The target is the hemerythrin-like metal-binding domain protein from Solimonas aquatica.

Target sequence: MLSFIDHYALAVGQGNSRRELIALLKQVSDYERVHRKEEEALMERLQYPGLAAHRQEHDRLMARIAELLLRVRNADEPAVRETEGLLKTSFMEHLAGPDAEFHLFLSQRRGGALRD

Starting minibinder sequence: SRAFRRRILRLLERLYEEQTRRVRRMAARGEITPEEAAVMLRWLTRFYNFLVRGFFENAAEEDEEEQ

Backbone model:
């Protein structure tokens, strides 16, 4: 079975893979921009103490997406492998990173008491 | 190409399945409540659907020249 990198290499010979990868990276960027605004607005309303750390992680992700976009546009083949890693990181941030900490904070508020 | 696009969609599906299994395992272990798991799954599903919808909608527009 061909890997992601092998499929990309075959598609590059046909001239479309770079555009598809750029489209994917832009979609990730668009999602993060929208998701971030929704989450941070709620965090501000609830005075979530981790808001600054959450902003920093999203800023880092956005900078990474912008870097990969530039490198993919310049035909940098290592950036293709790094795009797969970015997708994994994006899914992981929604589970184990600042988003998971915010969801735990929400659960504790609904439980009726914050604890030290 | 369509083949590469399908490869991307399969990768996204695999990642989504891996992470949903992880969330369900956390709930089964008592590390998170069922309600916390539902919220985390909702965020994962929203992210996955956003990416997949973009690929399907763009492909349909290109193929749907039409009518």
């Amino acid at each position: 079975m061909l890997s992601f990198i092998d499929h990309y290499a075959l598609a590059v010979g046909q001239g479309n893979s770079r555009r598809e990868l750029i489209a994917l990276l832009k979609q990730v960027s668009d999602y993060e921009r929208v998701h971030r605004k929704e989450e941070e607005a709620l965090m501000e309303r609830l005075q979530y103490p981790g808001l600054a750390a959450h902003r920093q992680e999203h800023d880092r992700l956005m900078a990474r997406i912008a870097e990969l976009l530039l490198r993919v546009r310049n035909a940098d083949e290592p950036a293709v492998r790094e795009t797969e890693g970015l997708l994994k990181t994006s899914f992981m941030e929604h589970l184990a990173g600042p988003d998971a900490e915010f969801h735990l904070f929400l659960s504790q508020r609904r439980g009726g008491a914050l604890r030290d | 190409s369509r083949a590469f696009r399908r490869r991307i969609l399969r990768l996204l599906e695999r990642l989504y399945e891996e992470q949903t299994r992880r969330v369900r395992r956390m709930a089964a272990r008592g590390e998170i409540t069922p309600e916390e798991a539902a919220v985390m799954l909702r965020w994962l599903t929203r992210f996955y659907n956003f990416l997949v919808r973009g690929f399907f909608e763009n492909a349909a527009e290109e193929d749907e020249e039409e009518q």

Every structure and binding outcome here is a computed prediction, with no experimental measurement behind it.

In which direction does binding move when the starting binder, our first baseline, receives L12V, F47L and G54D?

Prediction: Downward; binding deteriorates, and the baseline stays. Binder L12 originally rests against target L87, and binder F47 sits among target Y31, S90, F91 and H94. Both shrink, while G54D adds a charge near target Q27. The candidate cannot be placed reliably on the target, so lost hydrophobic packing is only a plausible cause.

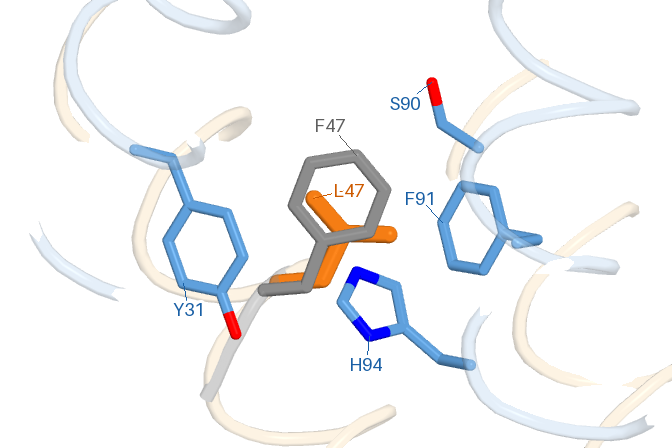
F47L laid onto the earlier pose beside target Y31, S90, F91 and H94, with the old side chain gray, the new one orange and target residues blue. These views use one predicted model apiece and draw its polar contacts as dashes; the text counts only contacts that most of the models share.

Would you keep or drop a candidate with R10N, Y16K and F55L?

Prediction: Either way; binding hardly shifts, so the baseline stands. Binder position 10 has no lasting contact in either form, and position 16 only grazes target F91. Shortening binder F55 gives up its contact with target L24, which appears dispensable here.

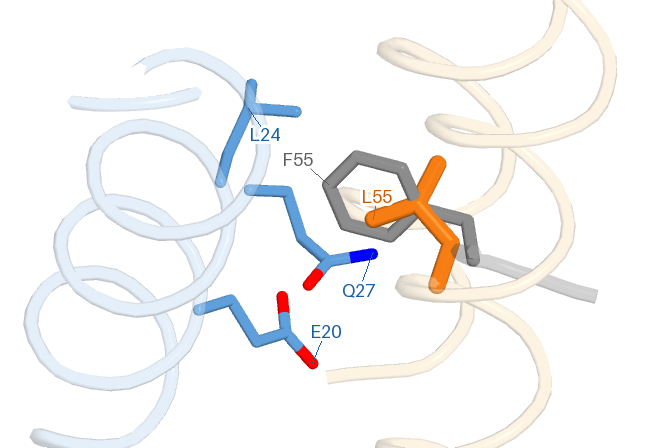
F55L with target E20, L24 and Q27.

Is the interaction likely to be reinforced by L15A and R46E?

Prediction: No, it is likely undermined, and both are discarded. Binder L15 lies against target L87, K88 and F91, a surface alanine would struggle to cover. Binder R46 forms a salt bridge with target E38, so glutamate would bring like charges together. Either could hurt, but no dependable bound structure emerges to show which.

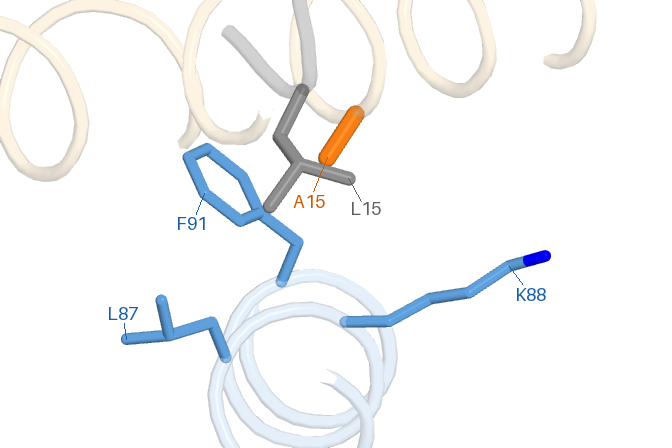
L15A with target L87, K88 and F91.

Is the combination of F4A, W43Q and V52T neutral for binding?

Prediction: No, it is detrimental, and the baseline holds. Two aromatic rings go at once: binder F4, which meets target H7, Y8, A11, S17 and E20, and binder W43, which meets target H35 and E39 and hydrogen-bonds to H103. Binder V52 has no regular partner. With the candidate's placement uncertain, no single replacement can be blamed.

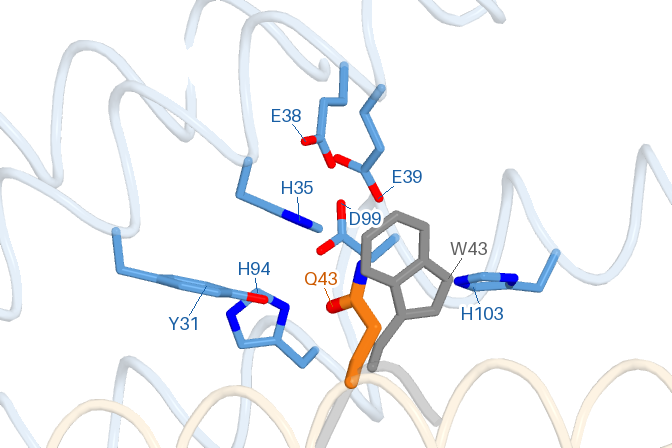
W43Q laid onto the earlier pose, near target H35, E39 and H103.

Is binding better after F4R, R46Q and F55M, or not?

Prediction: It is worse, so none is kept. F4R puts a charge where a ring lay against target Y8 and A11, R46Q removes the charge paired with target E38, and F55M substitutes a flexible chain beside target L24. These are possible costs only, since the candidate finds no convincing fit.

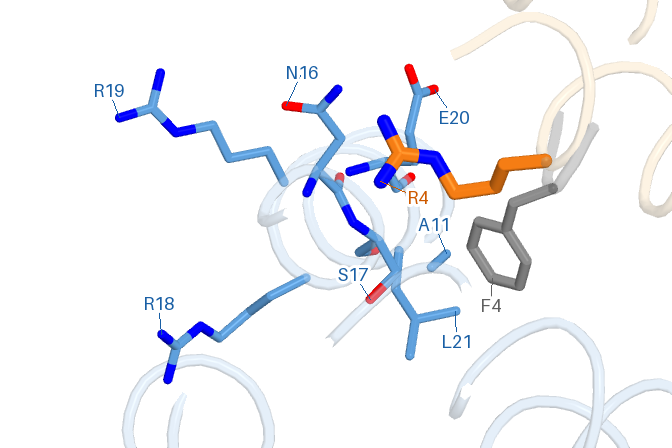
F4R with nearby target residues, including A11, S17 and E20.

Do Y16Q, E35D and W43Q undermine what the baseline already does well?

Prediction: No, the candidate keeps pace, though it is not adopted. Binder Q43 loses the tryptophan's packing but still hydrogen-bonds to target H103, suggesting that the large ring is optional. Binder Q16 and D35 make no sustained contact. As the binder shifts, its L44 gains target M92, its L12 leaves target L87, and its L15 and Q19 leave target F91.

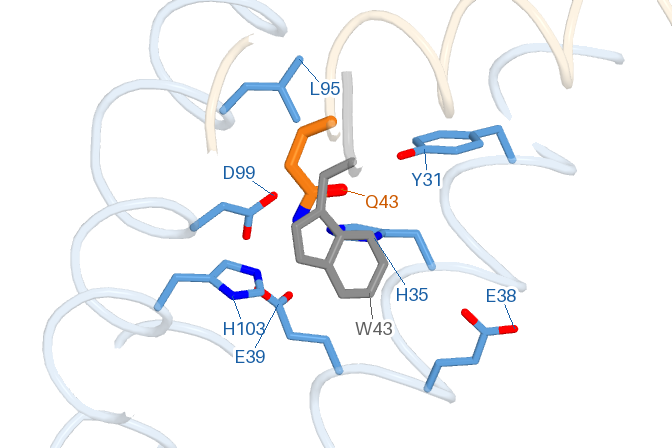
W43Q with target residues including H35, E39, L95 and H103.

Which way does binding move with L11K, V39N and R46H?

Prediction: Downward; binding weakens, and the candidate is set aside. Binder L11 nestles against target F4, E84 and L87, and binder V39 against target H103. Both become polar, while histidine is unlikely to preserve binder R46's salt bridge to target E38. No trustworthy complex is available to separate these effects.

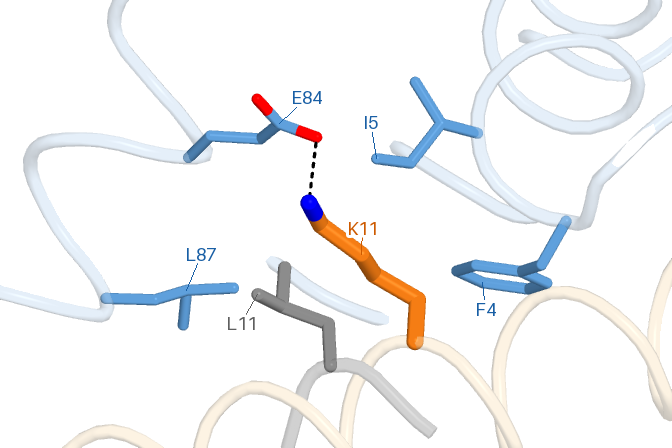
L11K with target F4, I5, E84 and L87.

Would you keep or drop the candidate carrying R7A, E36M and V39W?

Prediction: Keep it; binding improves greatly, and this becomes the baseline. Binder V39 reached only target H103, whereas W39 spreads across L95, D99, A100 and H103. Binder E36 merely brushed target L104, whereas M36 lies against A100 and H103. Binder A7 retains the arginine's contact with target H7.

Large nonpolar side chains probably suit this stretch of target helix because they cover more of its surface, although no replacement is tested alone. The binder also repositions: its I8 meets target E20, its L12 moves from target L87 to L24, and its Q19 hydrogen-bonds to the backbone of target L87.

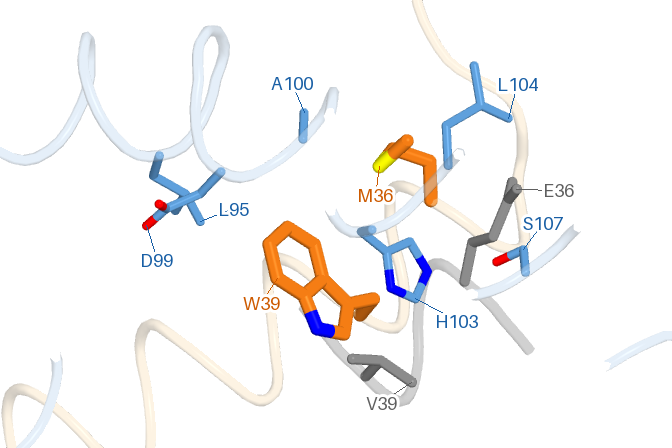
V39W and E36M with target L95, D99, A100, H103, L104 and S107.

Are L11Y, E35L and L51F likely to reinforce the interaction?

Prediction: No, they likely undermine it severely, and the baseline remains. Binder L11, against target F4 and E84, and binder L51, against target Q27 and V28, both become bulky rings that may not fit. Leucine also cannot supply binder E35's hydrogen bond to target H103. Crowding remains an inference because the bound arrangement is unresolved.

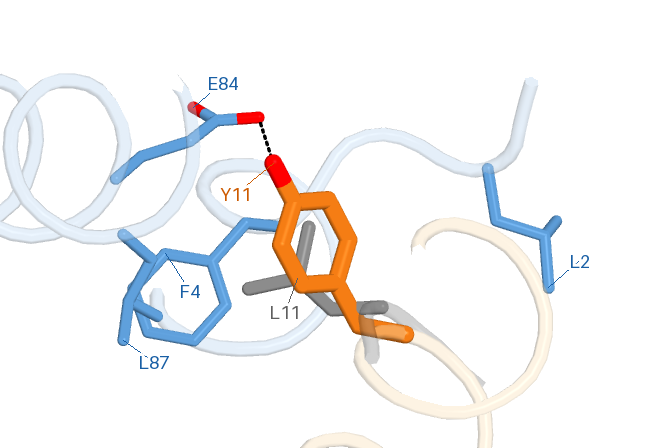
L11Y with target L2, F4, E84 and L87.

Are W43E and N58W neutral as far as binding goes?

Prediction: No, the pair is beneficial and joins the baseline. Binder N58 had no consistent partner, but W58 lies along target R19, E20 and A23. Binder E43 gives up the tryptophan's contact with target Y31 while keeping L95. Elsewhere, the backbone of binder S1 gains a hydrogen bond to target E20, and binder L44 reaches target F91. The surface newly covered at position 58 plausibly outweighs what position 43 surrenders.

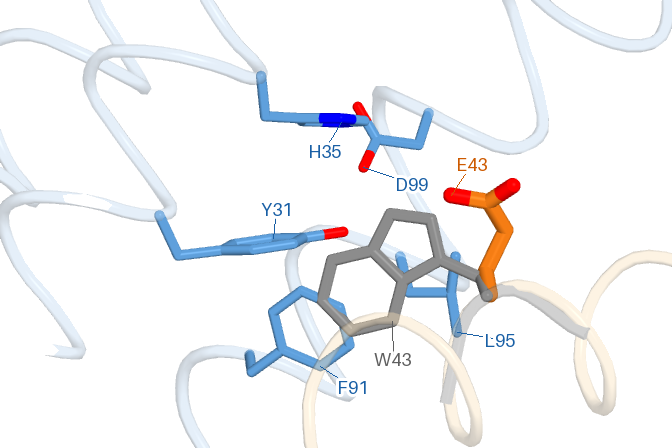
W43E with target Y31, H35, F91, L95 and D99.

Is binding better after L15R and F55M, or not?

Prediction: It is far worse, and neither is carried forward. Binder R15 keeps contact with target K88 and hydrogen-bonds to its backbone, but loses target L87. Binder M55 holds target A23 and L24 while losing E20, and the salt bridge from binder R14 to target E84 disappears. A new hydrogen bond may be poor compensation for lost hydrophobic contact, especially with arginine next to a positive lysine, though F55M could share the blame.

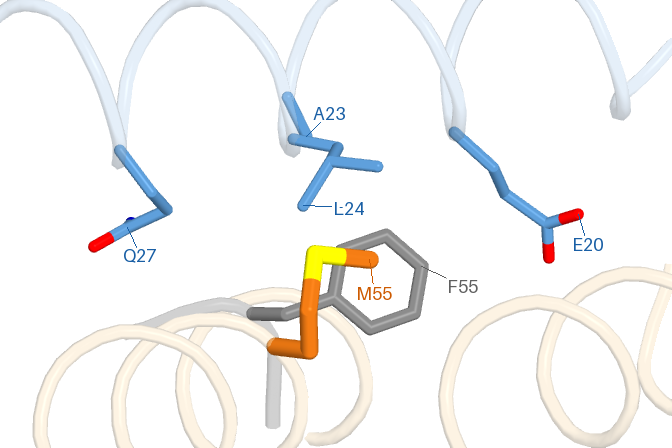
F55M with target E20, A23, L24 and Q27.

Do R10Q, L15Y and E62N undermine the baseline's hold on the target?

Prediction: No, binding keeps pace, and the baseline is retained. Binder Y15 preserves the leucine's contacts with target L87 and K88 and adds a hydrogen bond to E84, suggesting that a large uncharged side chain serves here. Binder Q10 loses the hydrogen bond to target H7, and binder N62 trades a salt bridge with target R19 for a hydrogen bond. Salt bridges elsewhere both form and break, perhaps cancelling out.

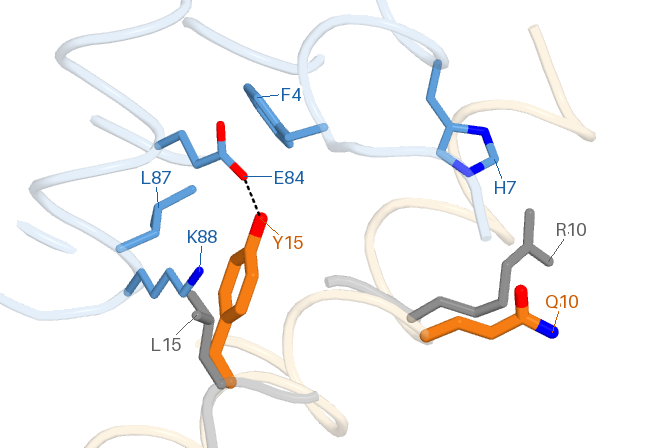
L15Y and R10Q with target F4, H7, E84, L87 and K88.

In which direction, if any, do R14I, M40P and L51R move binding?

Prediction: Sharply downward, so all are dropped. R14I removes the charge that pairs with target E84. M40P puts a helix-disrupting proline where methionine met target L95 and A96, and L51R brings a long, charged chain to target Q27 and V28. Each is a reasonable suspect, and the candidate has no well-defined position on the target.

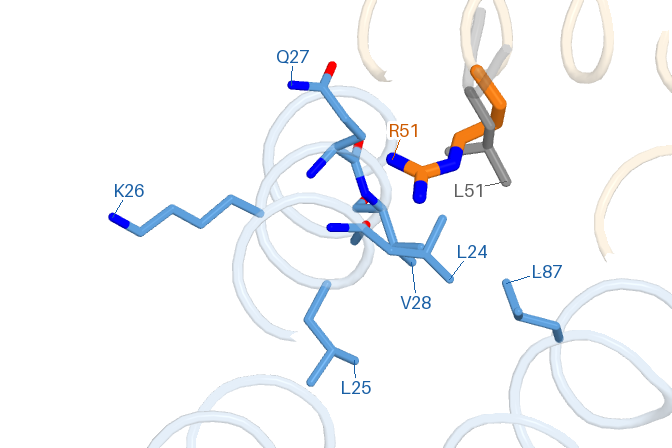
L51R laid onto the earlier pose, near target L24, Q27, V28 and L87.

Would you keep F4L, Y48T and L51I, or drop them?

Prediction: Either way; binding stays about level, and the baseline continues. Binder L4 loses target F4 and H7 but still reaches Y8, A11, S17 and E20. Binder T48 lacks the tyrosine's hydrogen bond to the backbone of target L87, while binder I51 keeps target Q27 and V28. Neither of the removed rings seems essential in this setting.

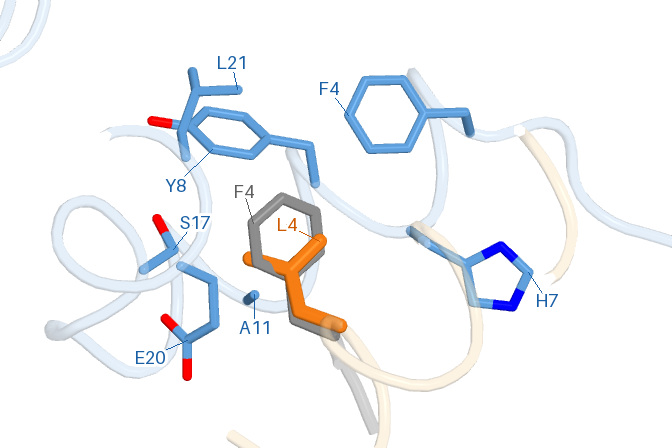
Binder F4L with target F4, H7, Y8, A11, S17, E20 and L21.

Is the interaction likely to be reinforced by F4A, L44I and L51V?

Prediction: Yes, likely reinforced, and this candidate becomes the baseline. Binder A4 keeps only target S17 and E20, binder I44 keeps target M92 and L95 but loses F91, and binder V51 still meets target Q27 and V28. Meanwhile, binder F47 gains target V28 and L87, and binder Q19 moves its hydrogen bond from the backbone of target K88 to that of L87.

Trimming and reshaping these side chains may let their neighbors settle more snugly. F4A also appeared in a losing candidate, so its companions or the surrounding design seem to matter.

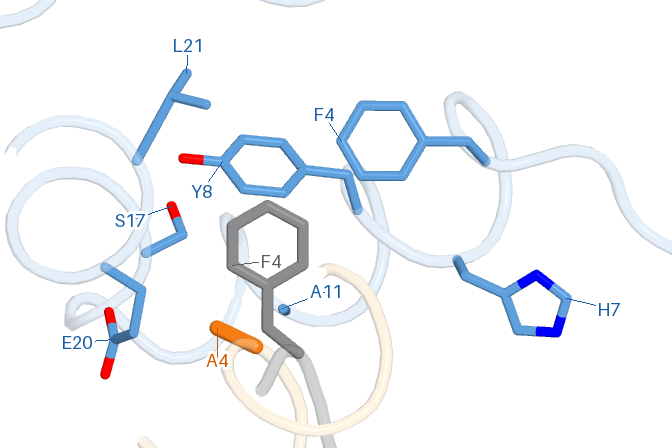
Binder F4A with target F4, H7, Y8, A11, S17, E20 and L21.

Are A3F, R22I and E43Q together neutral for binding?

Prediction: Yes, about neutral, leaving the baseline in place. Binder F3 presses against target A11 and Q14, which alanine only skimmed. Binder position 22 remains at the fringe of target M92, and position 43 touches target L95 with or without its charge. The contacts do not explain why the added ring brings no gain.

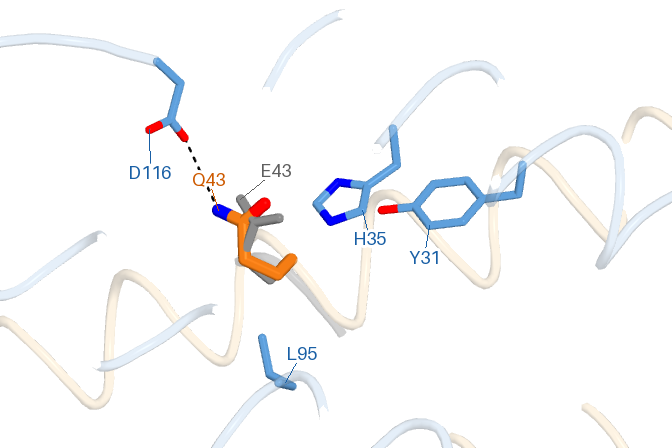
E43Q with target Y31, H35, L95 and D116.

Is binding better after E35D, W39F and F50Y, or not?

Prediction: Not better; it is essentially unchanged, and the baseline stays. Binder D35 keeps the hydrogen bond to target H103 and adds one to S107. Binder Y50 stays against target D30 and Y31 and now hydrogen-bonds to D30. Possibly offsetting this, binder F39 covers target L95, D99 and H103 but misses A100, and binder R10 loses its hydrogen bond to target H7.

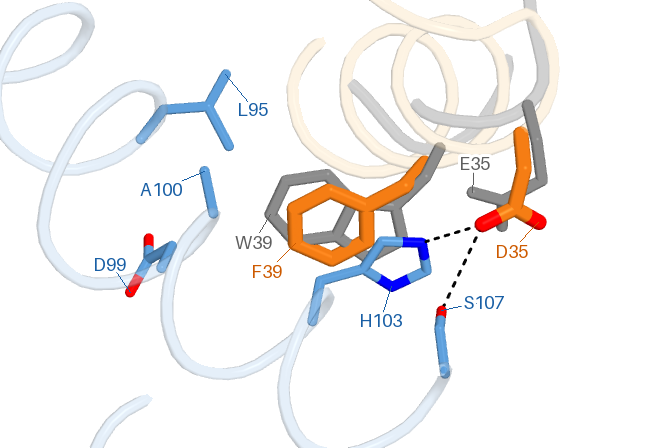
W39F and E35D with target L95, D99, A100, H103 and S107.

The best design overall carries F4A, R7A, E36M, V39W, W43E, L44I, L51V and N58W. Its interface is modelled with confidence, and it is predicted to bind far better than the starting binder.

Final sequence: SRAARRAILRLLERLYEEQTRRVRRMAARGEITPEMAAWMLREITRFYNFVVRGFFEWAAEEDEEEQ

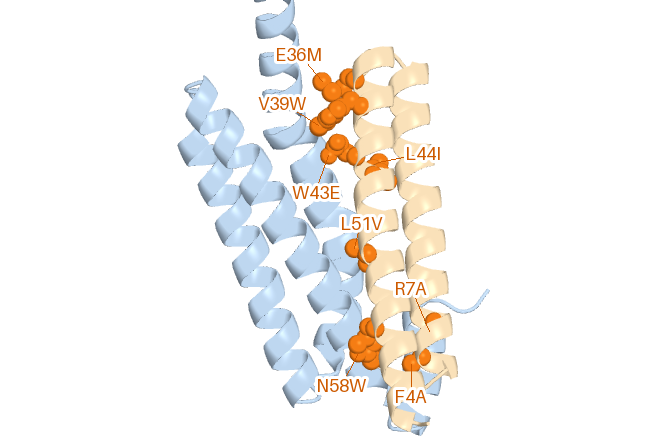
The whole final complex, with the target pale blue, the binder pale orange and side chains that differ from the start as orange spheres.

The predictions favor a largely hydrophobic face spanning both binder helices, though every lesson comes from replacements made in groups. On the second helix, they favor methionine at 36 and an aromatic ring at 39 to cover the target from L95 to H103, with binder M40 and I44 also meeting target L95. Binder F47 fills the space among target V28, Y31, L87 and F91. A compact aliphatic residue at 51 suits target Q27 and V28, and tryptophan at 58 extends the interface to target R19, E20 and A23.

On the first helix, they favor leucine at 11 against target F4 and E84, and leucine or tyrosine at 15 against target L87 and K88. Polar links accompany this packing, from binder Q19 to the backbone of target L87 and from binder E35 to target H103. Binder positions 4 and 43 can do without large rings.

The changes to avoid are those seen only in candidates predicted to bind worse, notably positive charge at binder positions 11, 15 or 51, aromatic bulk at 11 or 51, smaller side chains at 15 or 47, and proline within the second helix. Replacing binder R46 also calls for caution, although its salt bridge to target E38 is absent from the final model.